Client: The target is FlgN, a flagellar protein from Xanthomonas, possibly just one domain of it. Its sequence is MDETQALRAELKDLREMVDILMGRLNGLHQVVQQFALDRENPTEVLMRHLDDAAERSAADMLQSPLSDATRDEHLRVCREIVGFLNNARLQLQKDSGLQPPLERGLPGMK

The starting antibody Fv, with heavy (HC) and light (LC) chains, is VH: QVQLVQSGAEVKKPGASVKVSCKASGYLTLLLDTHWVRQAPGQGLEWIGKIDPFNGYTHFNQKFEDRATLTVDRSTSTVYMELSSLRSEDTAVYYCAKDKHISLGYWGQGTTVTVSS VL: DIQMTQSPSSLSASVGDRVTITCRTSGNIKYSLAWYQQKPGKAPKLLIYNTNKLQDAVPSRFSGSGSGTDYTLTISSLQPEDFATYYCQHYYYASFTFGGGTKVEIK

Predicted complex (target, then binder):
Amino acid sequence: MDETQALRAELKDLREMVDILMGRLNGLHQVVQQFALDRENPTEVLMRHLDDAAERSAADMLQSPLSDATRDEHLRVCREIVGFLNNARLQLQKDSGLQPPLERGLPGMK
Amino acid sequence: QVQLVQSGAEVKKPGASVKVSCKASGYLTLLLDTHWVRQAPGQGLEWIGKIDPFNGYTHFNQKFEDRATLTVDRSTSTVYMELSSLRSEDTAVYYCAKDKHISLGYWGQGTTVTVSS
Amino acid sequence: DIQMTQSPSSLSASVGDRVTITCRTSGNIKYSLAWYQQKPGKAPKLLIYNTNKLQDAVPSRFSGSGSGTDYTLTISSLQPEDFATYYCQHYYYASFTFGGGTKVEIK
């Protein structure tokens, strides 16, 4: 492999690393924003809002020069947190025997 | 670009524990989660759990939560999977794998664990 | 907790045939589905991710489609090297579940 080909391979690897880090940072920022927006809402509402917001952001990124790696990592981070929230909610249900408040419904809540 | 090399085959008795290693090489080793997947003889693939190799956080298939332990040695880029209280049903090939595009794009060669009396 | 049902469990086909393998889920996984190929004695190989995205170096005869709870892998013109077992996997909500597999035999 000549020097130019070796440098191009290294740049491709670094670009992929930057793309993944960018997606992770953007995903984390969106998670924190959604927690703040939904801080007084039931967990099930936060989960739905975060999942919807992440999906919308991923769709918007398709109209940008951002790579698939950035978009995929953004979604992965958001959906991982939704999964953790769901697992914690289900474990609390089993431990307490009580239904979560979301089943009651809150008028006008998004 | 990413290679995963696993430790050799193990033979164990029921009730024992097994610890399988997965050494990663490549520039993405600390960015990408390491997953463990097993395959019993003649059976399909079963996801065991994953570990973030940077901070050590883990997430498990509920079936294995009480018996599986994942750890990382960052100095050697090696993840370990330990499965305790082994039964004959745990006889399988155990794979480590790493994310690529949120799917399992990089796989180790597999480690055969045989549990017999 | 999302269940996966993969069908058929096995099939035989001739070189050149169009082959379709399906996965059905118990809940909406929003395109978070991958397909893997595994040959005897080897680790699985990623073919398709996010429902329809071809992994690098995967032949274009492989394609994926689907939405919601129904997903398919299609091999448009089966080749002798496509003898293998195929698995779907979802990764929605940090949950990772494999389908039961489909063994494809070339006749």
């Amino acid at each position: 492999m000549d020097e130019t080909q070796a440098l191009r391979a290294e740049l491709k690897d670094l670009r992929e690393m930057v793309d993944i880090l960018m997606g992770r940072l953007n995903g984390l920022h969106q998670v924190v924003q959604q927690f703040a927006l939904d801080r007084e809402n039931p967990t099930e509402v936060l989960m739905r809002h975060l999942d919807d917001a992440a999906e919308r952001s991923a769709a918007d990124m398709l109209q940008s020069p951002l790579s698939d790696a950035t978009r995929d990592e953004h979604l992965r981070v958001c959906r991982e947190i939704v999964g953790f929230l769901n697992n914690a909610r289900l474990q609390l249900q089993k431990d307490s025997g009580l239904q979560p408040p979301l089943e009651r419904g809150l008028p006008g809540m998004k | 670009q990413v290679q995963l090399v696993q430790s050799g085959a193990e033979v164990k008795k029921p009730g024992a524990s097994v610890k399988v290693s997965c050494k990663a090489s490549g520039y993405l080793t600390l960015l990408l989660d390491t997953h463990w997947v097993r395959q019993a003889p003649g059976q399909g693939l079963e996801w065991i759990g994953k570990i973030d190799p940077f901070n050590g956080y883990t997430h498990f298939n509920q079936k294995f939560e009480d018996r599986a332990t994942l750890t990382v040695d960052r100095s050697t880029s090696t993840v370990y999977m330990e499965l305790s209280s082994l039964r004959s049903e745990d006889t399988a090939v155990y794979y480590c794998a790493k994310d690529k595009h949120i799917s399992l794009g990089y796989w180790g060669q597999g480690t055969t664990v045989t549990v017999s009396s | 907790d999302i269940q996966m049902t993969q069908s058929p469990s096995s099939l035989s086909a001739s070189v050149g045939d169009r082959v379709t393998i399906t996965c059905r889920t118990s809940g909406n996984i929003k395109y978070s589905l991958a397909w893997y190929q595994q040959k005897p004695g080897k680790a699985p190989k990623l073919l398709i991710y996010n429902t329809n995205k071809l992994q690098d170096a995967v032949p274009s005869r492989f394609s994926g489609s689907g939405s919601g709870t129904d997903y398919t892998l299609t091999i448009s013109s089966l080749q002798p090297e496509d003898f293998a077992t195929y698995y779907c996997q979802h990764y929605y909500y940090a949950s990772f579940t494999f389908g039961g597999g489909t063994k494809v035999e070339i006749k």

Where does it sit?

Consultant: Against a largely helical surface. All structures and binding outcomes here are predictions, with no measured affinities behind them. Numbering runs sequentially along each chain, and residues without an HC or LC tag belong to the target. HC CDR-H1 covers a hydrophobic patch at M17 and L21. The other loops meet a charged face that includes D51, E55, D72, R76, R79 and E80.

Client: What happens in the first round, with LC K30H/A94E?

Consultant: Predicted affinity is essentially unchanged. LC K30, in CDR-L1, forms salt bridges with D51 and E55, whereas histidine only grazes E55 and R79. In CDR-L3, LC E94 keeps alanine's contact with E80 but brings a like charge, and the bridge from HC K50 to E80 disappears. The contacts don't explain why this costs so little. The starting sequence remains the working design.

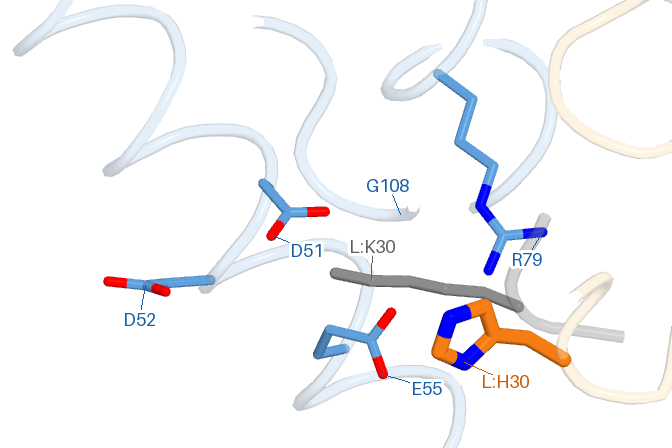
LC K30H is shown near D51, E55 and R79, with the old side chain gray, the new one orange and target residues blue. These views use one predicted model apiece and draw its polar contacts as dashes; the discussion ignores those that don't recur across predictions.

Client: And LC Y92Q/Y93D?

Consultant: The pair is predicted to be harmless, but brings no gain and is dropped. These CDR-L3 tyrosines lie against D51, R79 and V82, with LC Y92 hydrogen-bonding to D51. Their replacements keep little of that. The binder shifts, however, and CDR-H3 may compensate: HC K100 pairs with E16, and HC H101 meets D68 and A69.

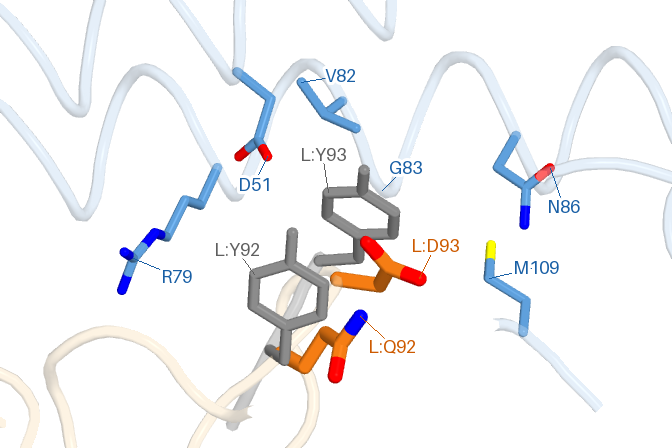
LC Y92Q/Y93D is shown with D51, R79 and V82.

Client: What about HC Y27T with LC S32F?

Consultant: That is expected to reduce affinity, so the working design stands. HC Y27 rests on D13 and M17 and hydrogen-bonds to E16, while LC S32 hydrogen-bonds to R79. Threonine has less reach, and phenylalanine replaces a small hydroxyl with a bulky ring. Either could be responsible, since the mutant's placement is too uncertain to read.

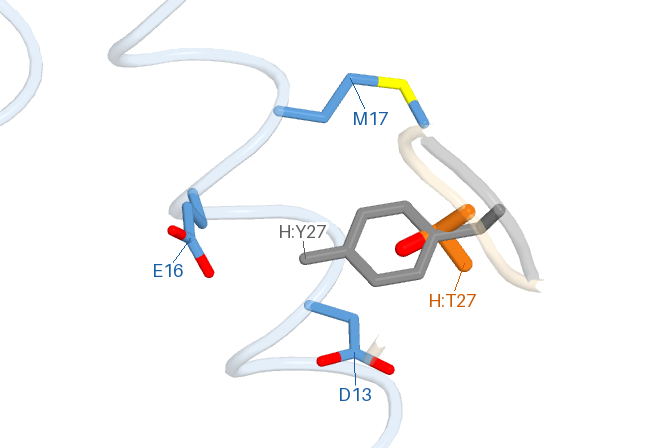
HC Y27T is shown beside D13, E16 and M17.

Client: How does HC K50E/I102V fare?

Consultant: Predicted affinity holds level, and neither mutation is kept. HC K50, in CDR-H2, attracts E80 but sits near the like charge of R76; glutamate engages neither. HC D33 also loses its bridge to R76. In CDR-H3, valine preserves isoleucine's contacts with D72 and R76, suggesting that a smaller hydrophobic residue fits.

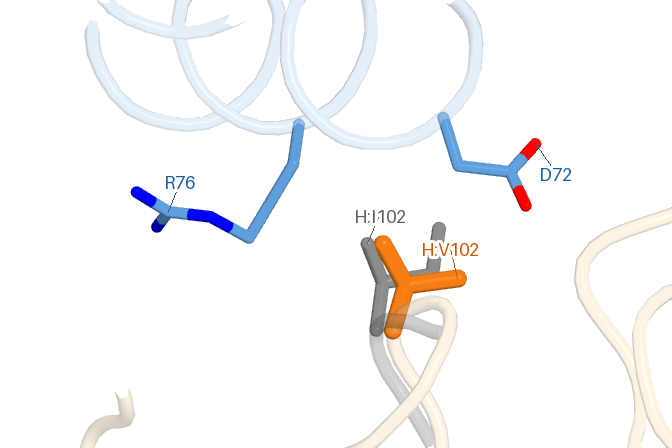
HC I102V is shown against D72 and R76.

Client: Next is HC L31G/H59Y with LC K30W.

Consultant: Predicted affinity decreases sharply, and the set is discarded. Glycine removes the leucine covering M17 and L21, and tryptophan removes the charge facing D51 and E55. HC H59 starts out only brushing F84 and N87. No reliable complex emerges, so the blame cannot be divided.

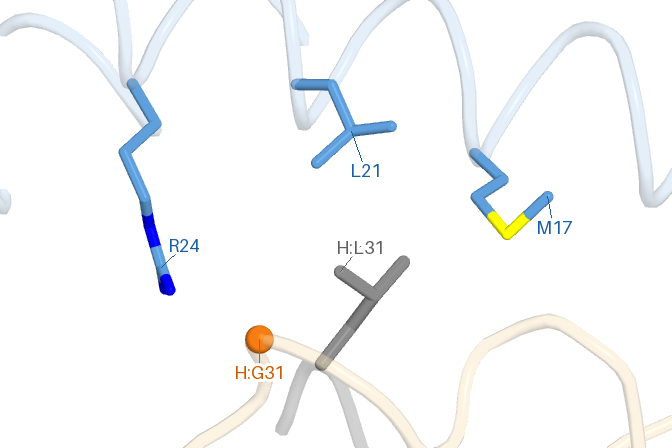
HC L31G is shown with M17, L21 and R24.

Client: And HC H59V with LC K30Y?

Consultant: This is predicted to be harmful and is not kept. The binding mode is again uncertain. HC H59 has little contact to lose, which casts suspicion on LC Y30. Yet the histidine variant tolerates losing the same salt bridges, so a large ring beside D51 and E55 may be the trouble.

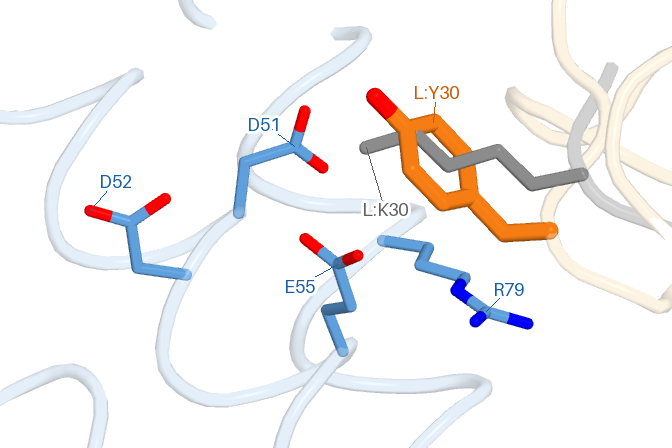
LC K30Y is shown near D51, E55 and R79.

Client: What does HC L31G do alongside LC Y92F?

Consultant: Predicted affinity decreases, and no dependable arrangement is found, so the working design stays. Phenylalanine lacks the hydroxyl for bonding to D51, but that bond also vanishes harmlessly in the glutamine variant. Uncovering M17 and L21 is therefore the likelier cause, though HC L31G never appears alone.

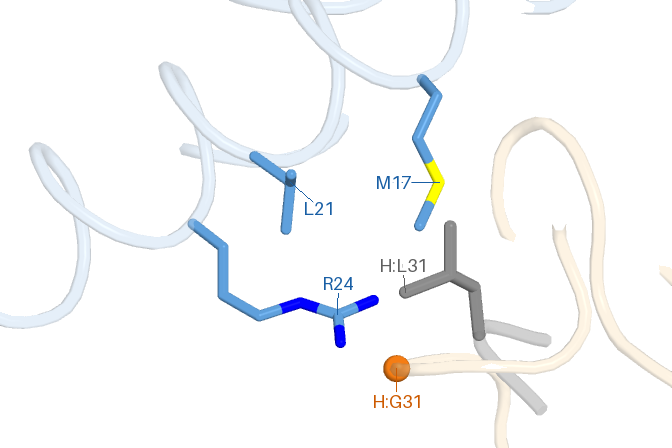
HC L31G is shown at the M17, L21 and R24 patch.

Client: How about HC D99S with LC A94V?

Consultant: No real change in affinity is expected, and both are set aside. HC D99, in CDR-H3, only skims R76, so serine gives up little by losing touch. LC V94 leans on E80 as alanine does. HC H101 gains a hydrogen bond to D72 without evident benefit.

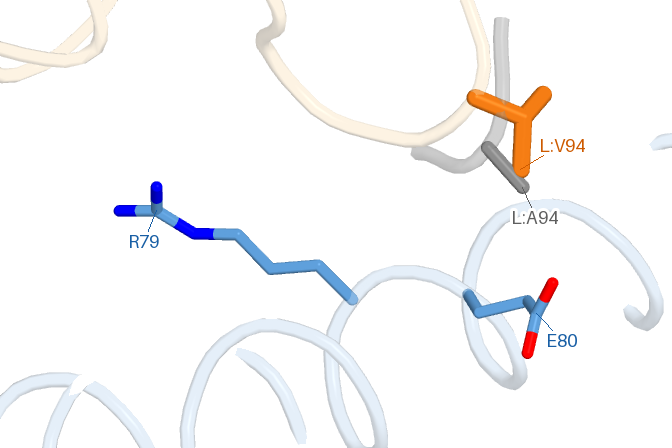
LC A94V is shown beside R79 and E80.

Client: Then HC Y27K/H59Q with LC A94R?

Consultant: The combination is predicted to be harmless, but no improvement, so it goes no further. HC K27 trades the tyrosine's contacts for a salt bridge with E10, so a ring seems optional there. HC Q59 makes no lasting contact. LC R94 stretches along E80, G83 and F84, while HC D33 loses its bridge to R76. These changes may cancel.

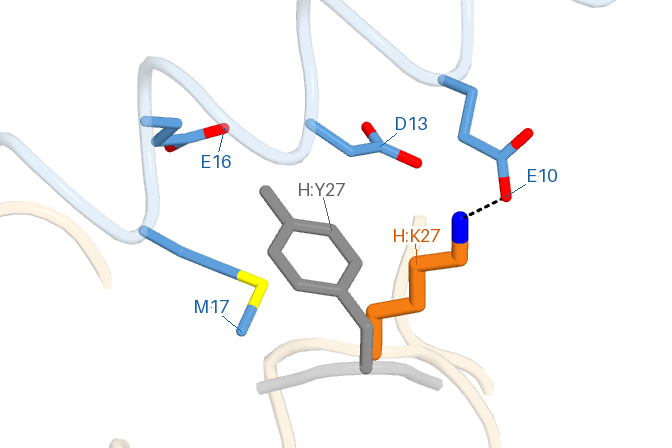
HC Y27K is shown with E10, D13, E16 and M17.

Client: What of HC D99E with LC N50H?

Consultant: Predicted affinity stays about the same, as does the working design. HC E99, though longer, still only skims R76. In CDR-L2, LC H50 gives up asparagine's hydrogen bond to D72 and just brushes R71. HC H101 bonds to D72 instead, perhaps covering the loss.

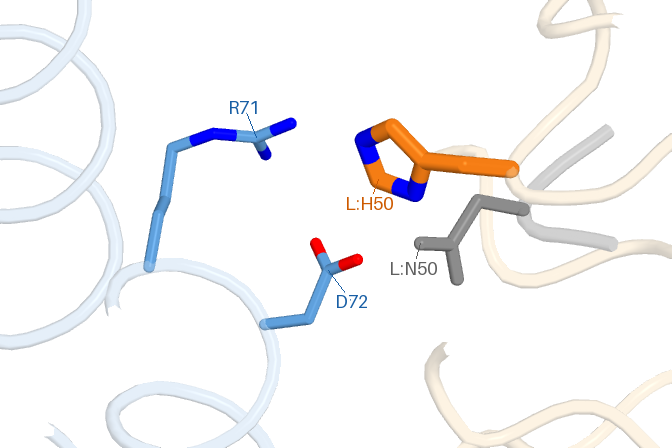
LC N50H is shown near R71 and D72.

Client: And HC I102K with LC Y49H?

Consultant: This is expected to reduce affinity greatly and is rejected. HC I102 lies against D72 and R76, whereas framework residue LC Y49 only grazes D68 and D72. The mutant has no trustworthy placement, but a positive charge pressed against R76 is a plausible cause.

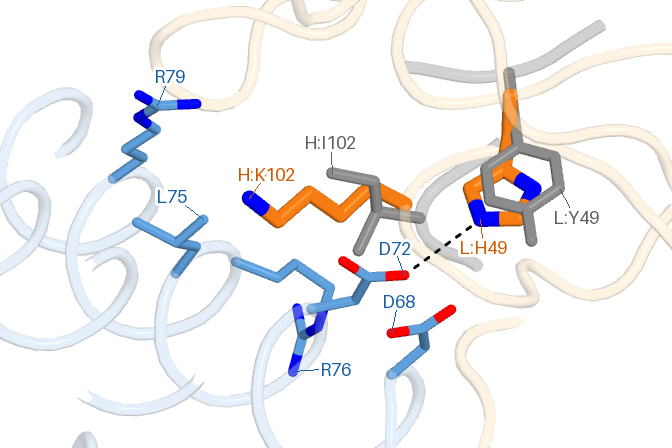
HC I102K and LC Y49H are shown with D68, D72, L75, R76 and R79.

Client: What follows from HC L28R/L32F/I102M?

Consultant: The set is predicted to be neutral and is left behind. HC R28 exchanges leucine's packing against E16 and M17 for a salt bridge with E16. HC F32 settles onto I20, which leucine hardly reaches, but HC L31 loses L21. HC M102 keeps R76 and lets go of D72. The gains and losses appear to balance.

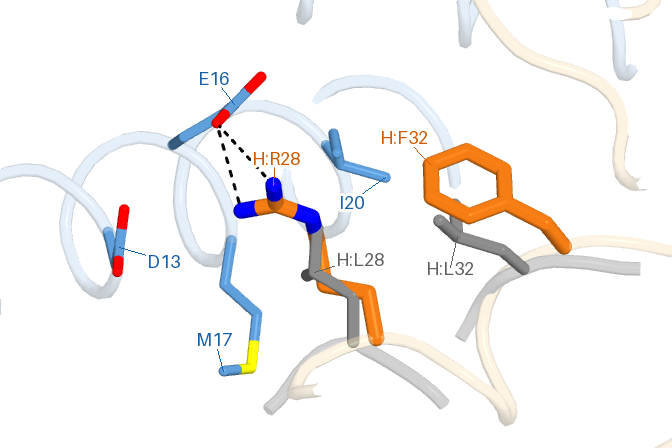
HC L28R/L32F is shown with E16, M17 and I20.

Client: Now HC I102L with LC Y91Q?

Consultant: Predicted affinity increases, and this becomes the working design. HC L102 keeps D72 and R76 and adds L75, a hydrophobic partner that isoleucine, valine and methionine all miss. LC Q91 lightly touches R79, where tyrosine has no stable contact. HC Y57 gains F84 and HC H101 gains D68, while LC Y92 loses R79 and LC A94 loses E80. Leucine's shape is an appealing explanation, but the two mutations share the credit.

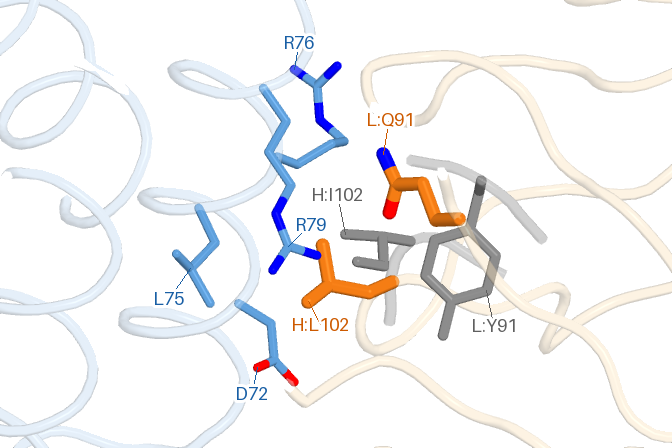
HC I102L and LC Y91Q are shown with D72, L75, R76 and R79.

Client: On that background, what about HC F54E/Y57F with LC Y31G?

Consultant: These are predicted to be helpful, and all are carried forward. HC position 54 stays clear of the target, and HC F57 retains the contact with F84. LC G31 removes a ring that only brushes E55, A59 and R79. LC Y92 gains a hydrogen bond to the backbone of P107, in a target loop, while LC K30 loses its bridge to E55. The contacts offer no clear reason for the gain.

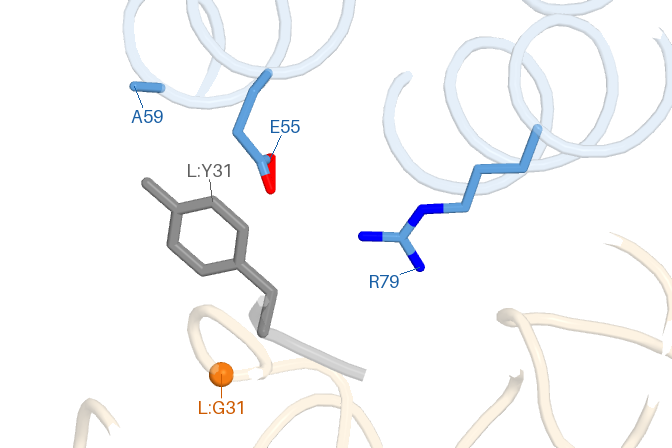
LC Y31G is shown near E55, A59 and R79.

Client: What about HC L28F/L31W?

Consultant: They are expected to reduce affinity, so both leucines stay. HC F28 still meets E16 and M17. HC W31 keeps M17, L21 and the backbone hydrogen bond to R24, but loses I20. The binder shifts, separating HC K100 from E16 and LC Y92 and LC Y93 from P107. The larger rings may lever the other loops out of place.

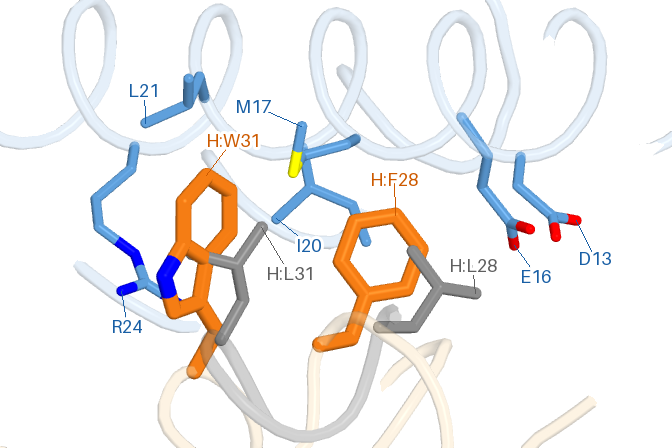
HC L28F/L31W is shown with E16, M17, I20, L21 and R24.

Client: And HC D99E with LC I29V/K30R?

Consultant: This is expected to enhance affinity, and it becomes the working design. LC K30 by now merely rests against E55. Arginine's broad charged group bridges both D51 and E55, despite nearby R79. HC E99 makes firmer contact with R76, and LC position 29 remains off the interface. HC D99E accompanied no gain earlier, so arginine is the likelier contributor, though it is not isolated.

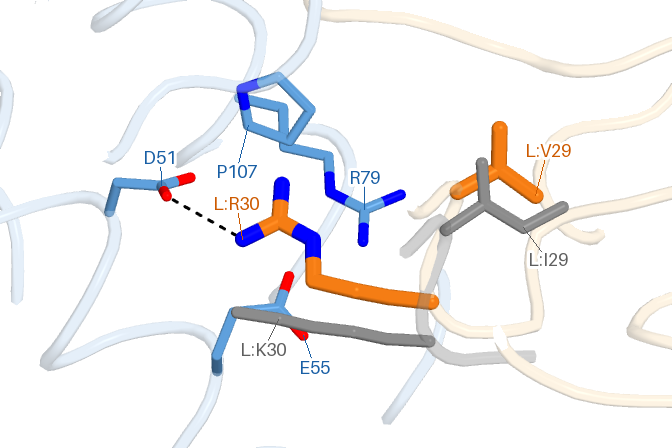
LC I29V/K30R is shown with D51, E55, R79 and P107.

Client: How does HC G105P with LC Y92A do?

Consultant: Predicted affinity increases, and both are kept. LC Y92 lies against the target loop, hydrogen-bonding to the backbone of P107, G108 and M109; alanine only grazes P107. HC L31 also loses I20, so the contacts do not explain the improvement. HC position 105 stays off the target, but proline might stiffen CDR-H3.

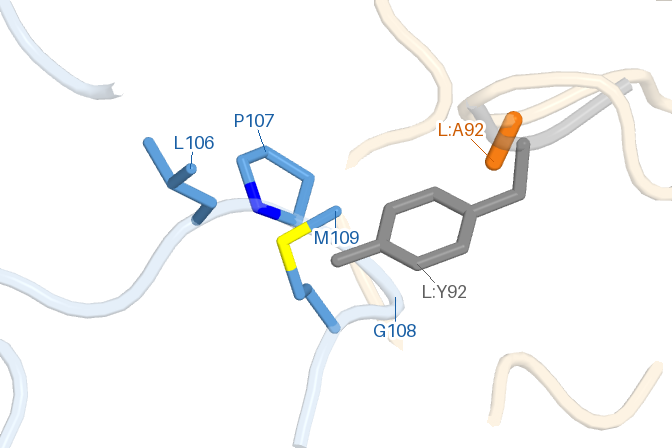
LC Y92A is shown beside L106, P107, G108 and M109.

Client: Which design is best overall?

Consultant: This last one, carrying HC F54E/Y57F/D99E/I102L/G105P and LC I29V/K30R/Y31G/Y91Q/Y92A. Its predicted affinity is far above the start's, though its modelled interface is only moderately certain. Its sequence is VH: QVQLVQSGAEVKKPGASVKVSCKASGYLTLLLDTHWVRQAPGQGLEWIGKIDPENGFTHFNQKFEDRATLTVDRSTSTVYMELSSLRSEDTAVYYCAKEKHLSLPYWGQGTTVTVSS VL: DIQMTQSPSSLSASVGDRVTITCRTSGNVRGSLAWYQQKPGKAPKLLIYNTNKLQDAVPSRFSGSGSGTDYTLTISSLQPEDFATYYCQHQAYASFTFGGGTKVEIK

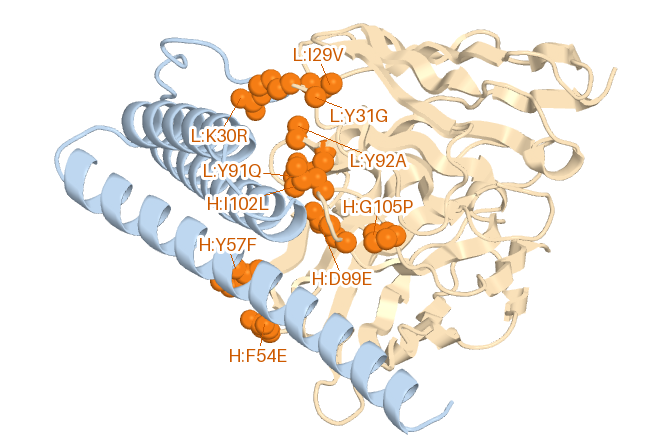
The final complex is shown with the target pale blue, the binder pale orange and the mutated side chains as orange spheres.

Client: So what does this target want from a binder?

Consultant: The predictions favor medium-sized hydrophobic side chains at two spots: HC L28 and HC L31 over M17 and L21, and HC L102 against L75 and R76. Around them they favor matched charges, with LC R30 facing D51 and E55, HC K100 facing E16, and HC D33 facing R76. HC H101 and LC N50 hydrogen-bond to D72, and LC S32 and LC Q91 to R79. LC Y93 spans D51, V82 and the P107 loop, while LC position 92 can be small.

They disfavor glycine at HC 31, large rings at HC 28 and 31 together, lysine at HC 102, tyrosine or tryptophan at LC 30, and HC Y27T paired with LC S32F. Every round combines mutations, so each single-position preference remains an inference.